# Antibody Fv design against the retrovirus-related Pol polyprotein from transposon TNT 1-94

Target (NPAAA clade; possibly a single domain of the protein): MDNYPNISSYCQELKTLSDQLSNVGAPVSNQRLVLQLIAGLNENYDCVATFIQQRNPLPPFYEARSRLILEETRKAKQVTAIAIALLTPPSSPPTVPTMMPLPMDEI

Starting Fv, numbered sequentially along each chain: VH: QVQLVESGGGVVQPGRSLRLSCAASGFTFSNYAMHWVRQAPGKGLEWVAIIFLDEDLKYYADSVKGRFTISRDNSKNTLHLQMNSLRAEDTAIYYCARVPPDDDDYGSYIYMDVWGQGTTVTVSS VL: QSVLTQPPSVSEAPRQRVTISCSGSSSNIGSNGVNWYQQFPGKAPKLLIYYANKRPSGVSDRFSGSKSGTSASLAISGLQSEDEAYYYCAAEDYSGIHEVFGGGTKLTVL

Predicted structure:
């Protein structure tokens, strides 16, 4: 996953590899494909990966992908919201005047 | 005999609401992601919305975001599209379509293997 | 403007072969599979080809698909009058969440 700019690119590579294996008579089950998807995620996705793994049976690959893209979008919005808050003068003192880490899972 | 049957279309004025339904039969509805796709008169196909097996996973075309809501009721095997603040450009035939479940050879891709016959929505003064 | 570009119409004589082109970009066809739908007038679309070249059960082997780079083709051999329809290409967008469609190609059998 770390060699890919985003979840969509990572997922596209997994789909390509799955198709290559299917074309040579070694098809990959949905369970294996979803587990491989999860195994290649970085630690920033540990919570959502656990959520996906708890499904019995595992979701289809396209649903697992959609869940990860939603999480990617949420993390991007959270980073933007923190940046805006740090650049905006408070209208009243913050309840907790601490420098918060970025909401993304730490690298 | 896999079947999808849309209903709830009609003629309405701009700014009004309609609720479309899609009744599914012949398959395990809860195992399929579902689409709404529309086709304006004399025009091509336009994707409207998708809902996944997890009903909290939903996505919309920019042209309908904030106005339309996709939902599903797995206990009744029905898909819904709530259409609010309707505009003339929403005039179309609305199709529901299913995304096939995982397949060892071909799972993991979004395409629409079964379509309903469509329900017509006309938004005019 | 449709995201994928198709010719508005093609025509060919019975028993001949026709190809319908579909042009996209690296963000859709270049990165993803291509699907083809057939639509007769007044009817719902029907899946013909998925993931560039695969046929669902019940689709004639006269229909074949291919993809190269950011372009795809649908080929129909042994043309019959009942092949007169609209043909739409579609591909997953870059995100992989939904499909984007071509504008459709009307096939006329002469």
């Amino acid at each position: 996953m770390d060699n890919y700019p985003n979840i969509s690119s990572y997922c596209q590579e997994l789909k390509t590899l799955s198709d290559q294996l299917s074309n040579v008579g070694a098809p990959v089950s949905n369970q294996r494909l979803v587990l491989q998807l999860i195994a290649g995620l970085n630690e920033n996705y540990d919570c959502v990966a656990t959520f996906i793994q708890q499904r019995n049976p595992l979701p289809p690959f396209y649903e697992a992908r959609s869940r990860l893209i939603l999480e990617e979008t949420r993390k991007a919005k959270q980073v933007t919201a923190i940046a805006i808050a740090l650049l905006t003068p408070p209208s009243s003192p913050p309840t907790v005047p601490t420098m918060m880490p970025l909401p993304m899972d730490e690298i | 005999q896999v079947q999808l049957v849309e209903s709830g279309g009609g003629v309405v004025q701009p700014g009004r609401s309609l609720r479309l339904s899609c009744a599914a039969s012949g398959f395990t509805f809860s195992n399929y992601a579902m689409h709404w796709v529309r086709q304006a008169p004399g025009k091509g196909l336009e994707w409207v919305a998708i809902i996944f097996l997890d009903e909290d996973l939903k996505y919309y075309a920019d042209s309908v975001k904030g106005r339309f809501t996709i939902s599903r009721d797995n206990s009744k095997n029905t898909l819904h599209l709530q259409m609010n603040s309707l505009r003339a450009e929403d005039t179309a035939i609305y199709y529901c379509a299913r995304v096939p479940p995982d397949d060892d050879d071909y799972g993991s891709y979004i395409y629409m293997d079964v379509w309903g016959q469509g329900t017509t929505v006309t938004v005019s003064s | 403007q449709s995201v994928l570009t198709q010719p508005p119409s093609v025509s060919e004589a019975p028993r001949q072969r026709v190809t319908i082109s579909c042009s996209g970009s690296s963000s859709n066809i270049g990165s993803n599979g291509v699907n083809w739908y057939q639509q007769f007038p007044g009817k719902a679309p029907k899946l013909l080809i998925y993931y560039a070249n695969k046929r669902p059960s019940g689709v004639s082997d006269r229909f074949s698909g291919s993809k190269s780079g950011t372009s795809a083709s649908l080929a129909i051999s042994g043309l019959q009058s009942e092949d007169e329809a609209y043909y739409y290409c579609a591909a997953e967008d870059y995100s992989g969440i939904h499909e984007v469609f071509g504008g459709g190609t009307k096939l006329t059998v002469l």

All structures and all gains or losses in binding are computational predictions, and none has been checked by experiment.

## 1. Heavy-chain Y109H

Heavy-chain Y109, in CDR-H3, lies against target K15 and D19 and hydrogen-bonds to D19. The calculation shows no real preference for Y109H, so the starting design remains the parent. Histidine packs only against K15 but keeps the bond to D19, which suggests that a smaller polar ring can do much the same job.

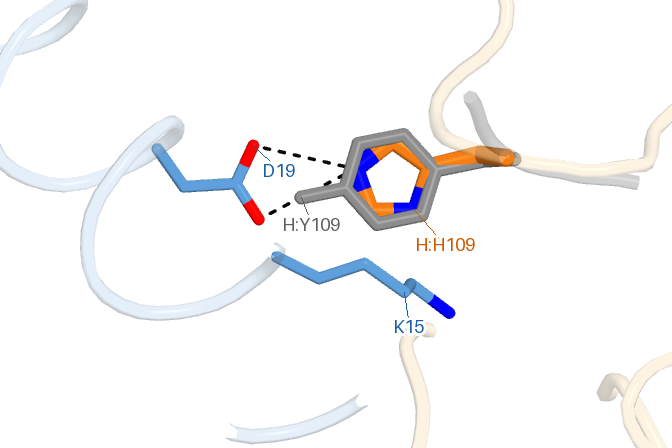
Heavy-chain Y109H near target K15 and D19, with the old side chain in gray, the new one in orange and target residues in blue. Dashes in these pictures mark polar contacts in a single prediction; the text goes by what most predictions agree on, which may be fewer bonds.

## 2. Light-chain Y94R

In CDR-L3, light-chain Y94 rests on target S8 and hydrogen-bonds to S9. Y94R is neither favored nor disfavored, and the parent stands. Arginine only grazes S8, so the tyrosine's contacts appear to contribute little at this stage.

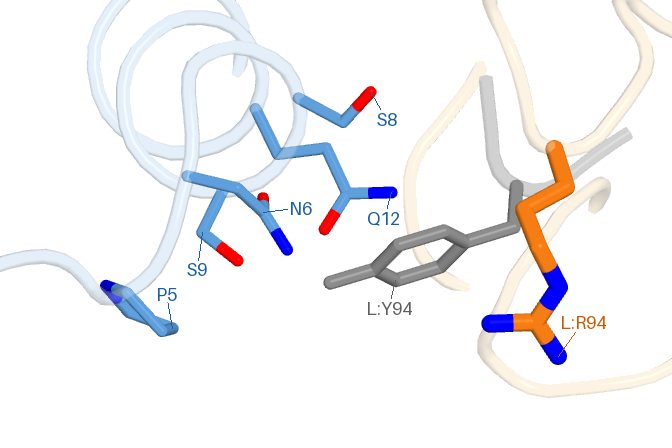
Light-chain Y94R with target P5, N6, S8, S9 and Q12.

## 3. Heavy-chain D105F and S108D

Both mutations fall in CDR-H3, where heavy-chain D105 hydrogen-bonds to target S22 and heavy-chain S108 contacts target F61. The calculation disfavors the pair, which is dropped. No reliable binding mode emerges. Losing a polar contact or placing a charge beside an aromatic ring could each be responsible.

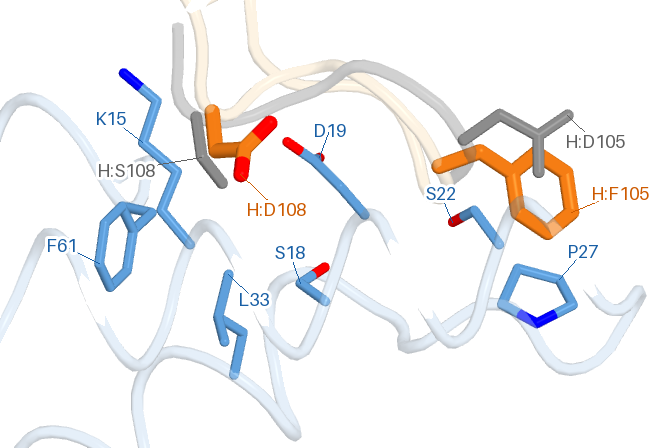
Heavy-chain D105F and S108D among target residues including S22, P27 and F61.

## 4. Heavy-chain L57E

Heavy-chain L57, in CDR-H2, packs against target R67. L57E is strongly disfavored and is not kept. The candidate cannot be placed on the target with confidence. Although glutamate might seem a natural partner for arginine, the site probably needs leucine's nonpolar surface, and nearby target E63 may repel an acid.

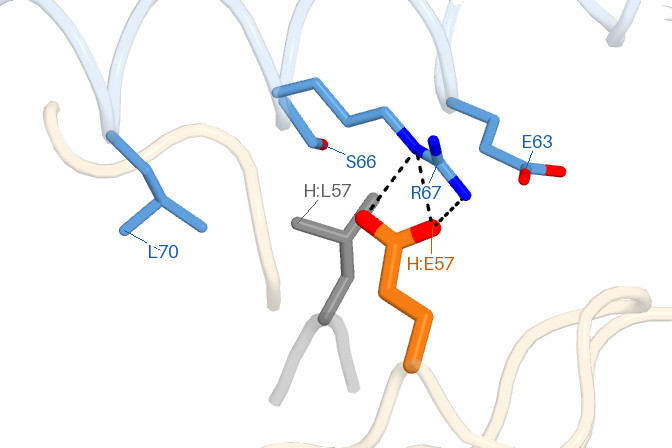
Heavy-chain L57E with target E63, S66, R67 and L70.

## 5. Heavy-chain F52Y and S108G

Heavy-chain F52, in CDR-H2, sits against target Y62, E63 and S66, while heavy-chain S108 touches target F61. This candidate is favored by the calculation and becomes the parent.

The new tyrosine keeps all three of the ring's partners, and the glycine brushes target F61, Y62 and R65. Heavy-chain L57 also reaches target L70. A hydroxyl may suit this partly polar patch, and glycine may let CDR-H3 settle more easily, but their contributions cannot be separated.

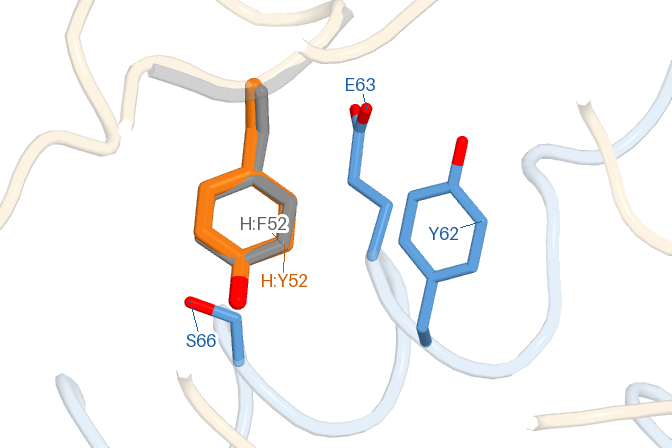
Heavy-chain F52Y with target Y62, E63 and S66.

## 6. Heavy-chain Y59D and V99N

Heavy-chain Y59, in CDR-H2, hydrogen-bonds to target S66, including its backbone. Heavy-chain V99, in CDR-H3, packs against target Y62 and bonds to it through the main chain. Together the mutations are disfavored, and neither is retained.

Asparagine preserves valine's contacts, but aspartate finds no stable partner and the Fv shifts. Hydrogen bonds appear from heavy-chain A33 to target Y62, heavy-chain Y52 to target S66 and light-chain N32 to target R65. Meanwhile, heavy-chain L57, P100 and D102 lose contacts with target L70, Y62 and N30, respectively. In this parent, losing the tyrosine's hold on S66 may cost more than the rearrangement recovers.

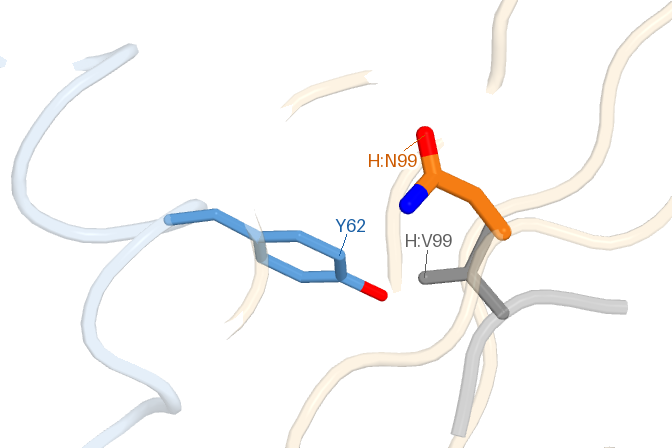
Heavy-chain V99N beside target Y62.

## 7. Heavy-chain D56W and P100V

Heavy-chain D56, in CDR-H2, has no persistent target contact, whereas the backbone of heavy-chain P100, in CDR-H3, hydrogen-bonds to target Y62. The combination is disfavored by the calculation and set aside. Its placement is uncertain. Proline may hold the loop in shape for that bond, although the bulky tryptophan could also be the cause.

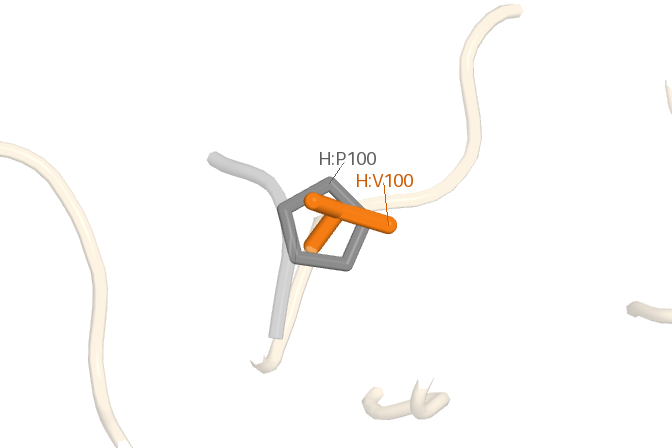
Heavy-chain P100V, with no target residue near enough to be shown.

## 8. Heavy-chain L53I and Y106N, light-chain N32D

Heavy-chain L53, in CDR-H2, packs on target P60 and makes a backbone hydrogen bond to E63. Heavy-chain Y106, in CDR-H3, only skims target S22, and light-chain N32, in CDR-L1, hydrogen-bonds to target K15. The calculation favors this candidate, and all three mutations carry forward.

Isoleucine keeps leucine's contacts and adds packing against E63, while heavy-chain N106 has no lasting partner. Light-chain D32 hydrogen-bonds to target N23 and, through the backbone, to D19, against which it packs despite their like charges. Light-chain S95 gains a bond to target S8, but those from heavy-chain V99 and D105 and light-chain Y94 disappear. The contacts are too mixed to credit any one mutation.

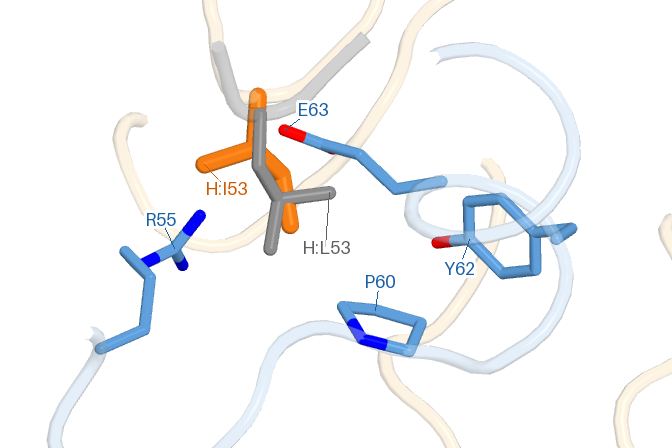
Heavy-chain L53I with target R55, P60, Y62 and E63.

## 9. Light-chain Y94Q, S95T and G96A

These residues are consecutive in CDR-L3. Light-chain Y94 touches target S9, and light-chain S95 and G96 make backbone hydrogen bonds to target S8 and R65, respectively. The triple mutant is disfavored, leaving the parent unchanged.

Glutamine takes over the bond to S8, threonine grazes target I69, and alanine packs against R65 without bonding to it. Heavy-chain Y52 gains a bond to target S66, but light-chain D32 loses its grip on target D19 and heavy-chain I53 packs less extensively. The lost bonds to R65 and D19 are plausible causes.

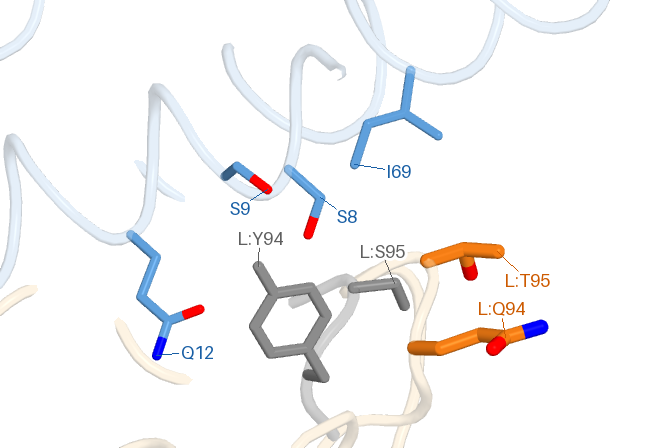
Light-chain Y94Q and S95T with target S8, S9, Q12 and I69.

## 10. Heavy-chain D54P and D104S

Heavy-chain D54, in CDR-H2, forms a salt bridge with target R67 and a backbone hydrogen bond to the like-charged E63. Heavy-chain D104, in CDR-H3, contacts target S29. The calculation strongly disfavors the pair, and it is discarded. No dependable complex is predicted. Proline has neither a charge nor a backbone NH, so it could remove both D54 interactions, though D104S may contribute.

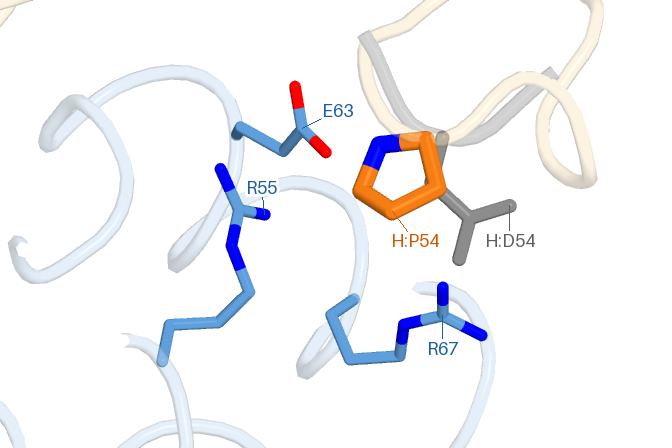
Heavy-chain D54P laid onto the parent's pose, with target R55, E63 and R67.

## 11. Heavy-chain L57D and G107S

In this parent, heavy-chain L57 packs against target E63, S66, R67 and L70, and heavy-chain G107, in CDR-H3, lightly touches target K15 and L33. This candidate is strongly disfavored and goes no further. Its binding mode is unresolved. The result echoes L57E and suggests that an acid cannot replace the leucine, although serine may also crowd CDR-H3.

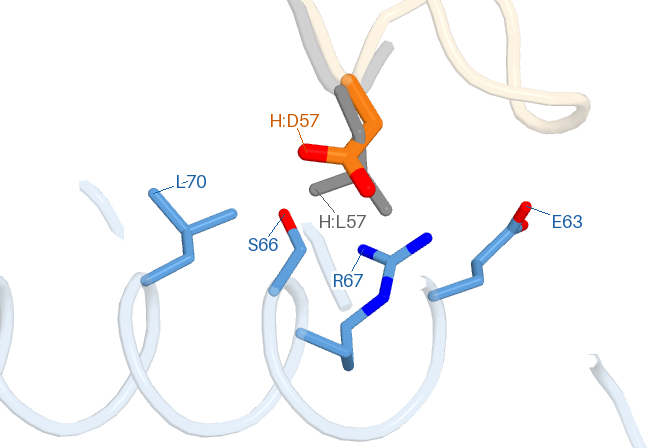
Heavy-chain L57D superposed on the parent's pose, with target E63, S66, R67 and L70.

## 12. Light-chain G96D

Light-chain G96 hydrogen-bonds to target R65 through its backbone. G96D is favored by the calculation and gives the next parent.

Aspartate keeps that bond without forming a salt bridge. Heavy-chain Y59 trades one bond to target S66 for packing there and a bond to the L70 backbone, and heavy-chain N106 bonds to target K15. Heavy-chain D102 and Y109 lose packing against target P60 and K15, respectively. Longer-range attraction to R65 may help, but the local contacts do not explain the gain.

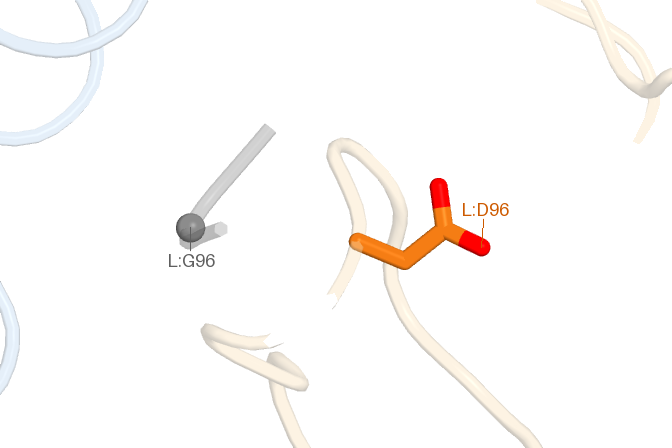
Light-chain G96D, with the parent laid onto the new pose and no target residue close enough to be drawn.

## 13. Heavy-chain I53E and light-chain S31F

Heavy-chain I53 packs against target P60 and E63, with a backbone bond to E63. Light-chain S31, in CDR-L1, fits against target Q12 and hydrogen-bonds to Q12 and T16. The two mutations are strongly disfavored and are not adopted. The candidate has no trustworthy pose. Glutamate would bring a like charge toward E63, and phenylalanine would replace a small hydrogen-bonding group with a large nonpolar one; either could be costly.

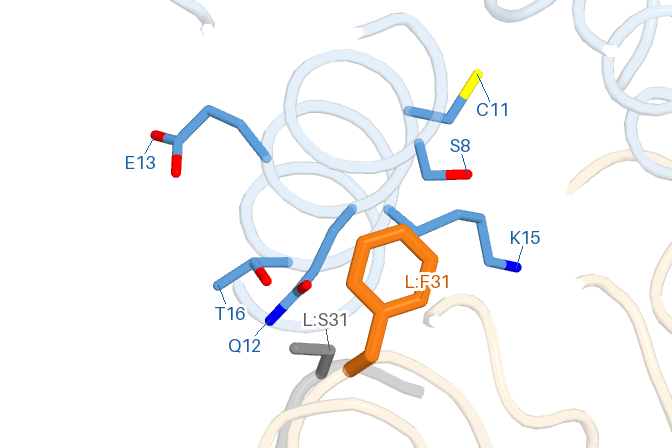
Light-chain S31F laid onto the parent's pose, near target residues including Q12, K15 and T16.

## 14. Heavy-chain D54K and Y59N, light-chain S26Y

Heavy-chain D54 pairs with target R67 and bonds to E63, while heavy-chain Y59 packs on target S66 and bonds to the backbones of S66 and L70. Light-chain S26, in CDR-L1, makes a backbone bond to target Q12. The calculation strongly disfavors this set, so the parent is kept. The complex cannot be modeled reliably. Charge reversal opposite R67 is a likely cause, consistent with the D54P candidate, but is not tested alone.

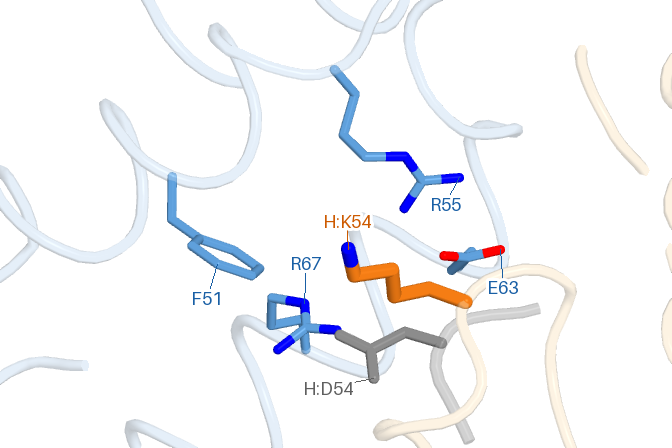
Heavy-chain D54K with target F51, R55, E63 and R67.

## 15. Light-chain Y51F

Light-chain Y51, in CDR-L2, hydrogen-bonds to target D19. Y51F is strongly disfavored, and the tyrosine stays.

Phenylalanine still packs against D19 but cannot donate a hydrogen bond. Heavy-chain G107 gains a bond to target V28, while heavy-chain Y59 and G108 lose theirs to target L70 and Y62. Since only a hydroxyl is removed, its bond to the D19 carboxylate probably helps anchor the Fv.

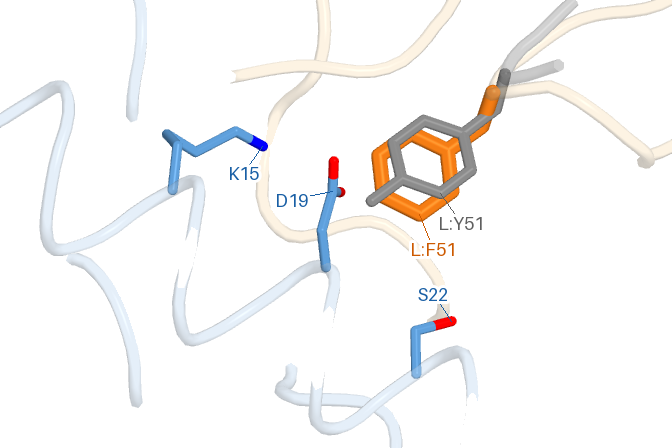
Light-chain Y51F with target K15, D19 and S22.

## 16. Heavy-chain V99N and light-chain A52N

Heavy-chain V99 packs against target Y62, and light-chain A52, in CDR-L2, has no consistent target contact. The calculation favors the pair, and both enter the parent.

Heavy-chain N99 keeps the packing and restores a backbone bond to Y62, while light-chain N52 hydrogen-bonds to target D19. Heavy-chain Y52, D105 and N106 gain contacts with target S66, P27 and S22, respectively, and heavy-chain Y59 disengages. An extra donor for D19 is a plausible benefit. V99N also appears in disfavored candidate 6, so its own effect is uncertain.

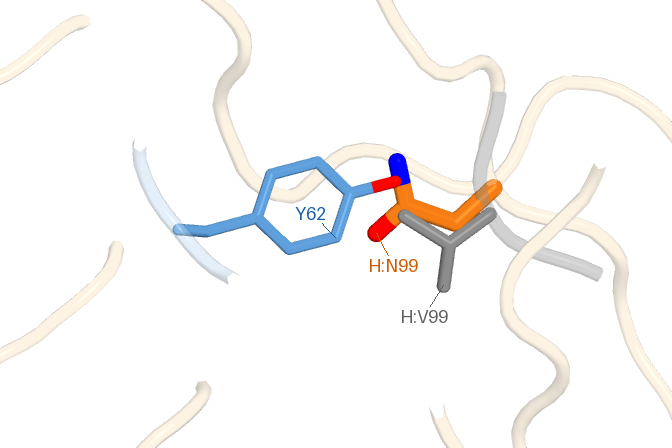
Heavy-chain V99N next to target Y62.

## 17. Heavy-chain I53L and Y59D

Heavy-chain I53 packs on target P60 and bonds to E63 through its backbone, whereas heavy-chain Y59 now has no stable partner. This candidate is favored by the calculation and replaces the parent.

The restored leucine makes the same contacts as isoleucine, and aspartate hydrogen-bonds to target S66. Light-chain S31 gains packing against target Q12 and a backbone bond to T16. Unlike in candidate 6, Y59D here replaces a tyrosine that has already let go, which may explain the different outcome, although I53L could contribute.

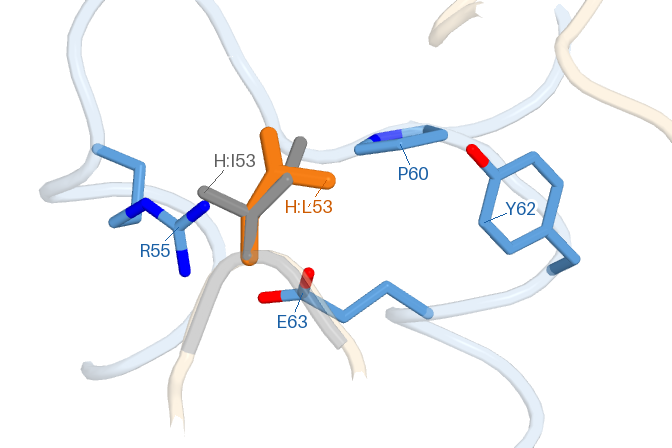
Heavy-chain I53L with target R55, P60, Y62 and E63.

## The best design and what the target prefers

Candidate 17 is the best overall. The calculation strongly favors it over the starting Fv and predicts its interface with confidence. It carries heavy-chain F52Y, Y59D, V99N, Y106N and S108G, and light-chain N32D, A52N and G96D.

Final Fv: VH: QVQLVESGGGVVQPGRSLRLSCAASGFTFSNYAMHWVRQAPGKGLEWVAIIYLDEDLKDYADSVKGRFTISRDNSKNTLHLQMNSLRAEDTAIYYCARNPPDDDDNGGYIYMDVWGQGTTVTVSS VL: QSVLTQPPSVSEAPRQRVTISCSGSSSNIGSDGVNWYQQFPGKAPKLLIYYNNKRPSGVSDRFSGSKSGTSASLAISGLQSEDEAYYYCAAEDYSDIHEVFGGGTKLTVL

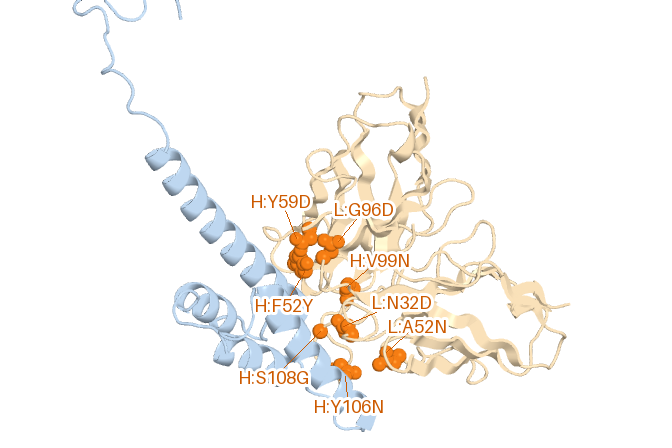
The final complex, with the target in pale blue, the Fv in pale orange and side chains that differ from the start as orange spheres.

Along target P60 to R67, the predictions favor nonpolar packing edged with polar contacts. The heavy chain supplies an aromatic ring at 52 against Y62, E63 and S66, leucine or isoleucine at 53 against P60, leucine at 57 against E63 and R67, and aspartate at 54 to pair with R67. Heavy-chain A33, N99, P100 and I110 surround target Y62, and glycines 107 and 108 make backbone bonds to target V28 and N30. The preference at heavy-chain 59 appears to depend on the rest of the design.

Along target Q12 to N23, the favored side chains are polar. Light-chain S31 bonds to Q12 and T16, and light-chain D32 pairs with K15. Target D19 accepts hydrogen bonds from light-chain Y51 and N52 and forms a salt bridge with light-chain framework K67. Near target R65 the predictions favor acids, with light-chain E92 forming a salt bridge and aspartate preferred to glycine at light-chain 96.

The clearest changes to avoid are an acid at heavy-chain 57 and loss of the light-chain Y51 hydroxyl. On evidence from combined mutations only, the predictions also favor keeping heavy-chain D54 and P100, leaving heavy-chain 53 uncharged and keeping light-chain 31 small and polar.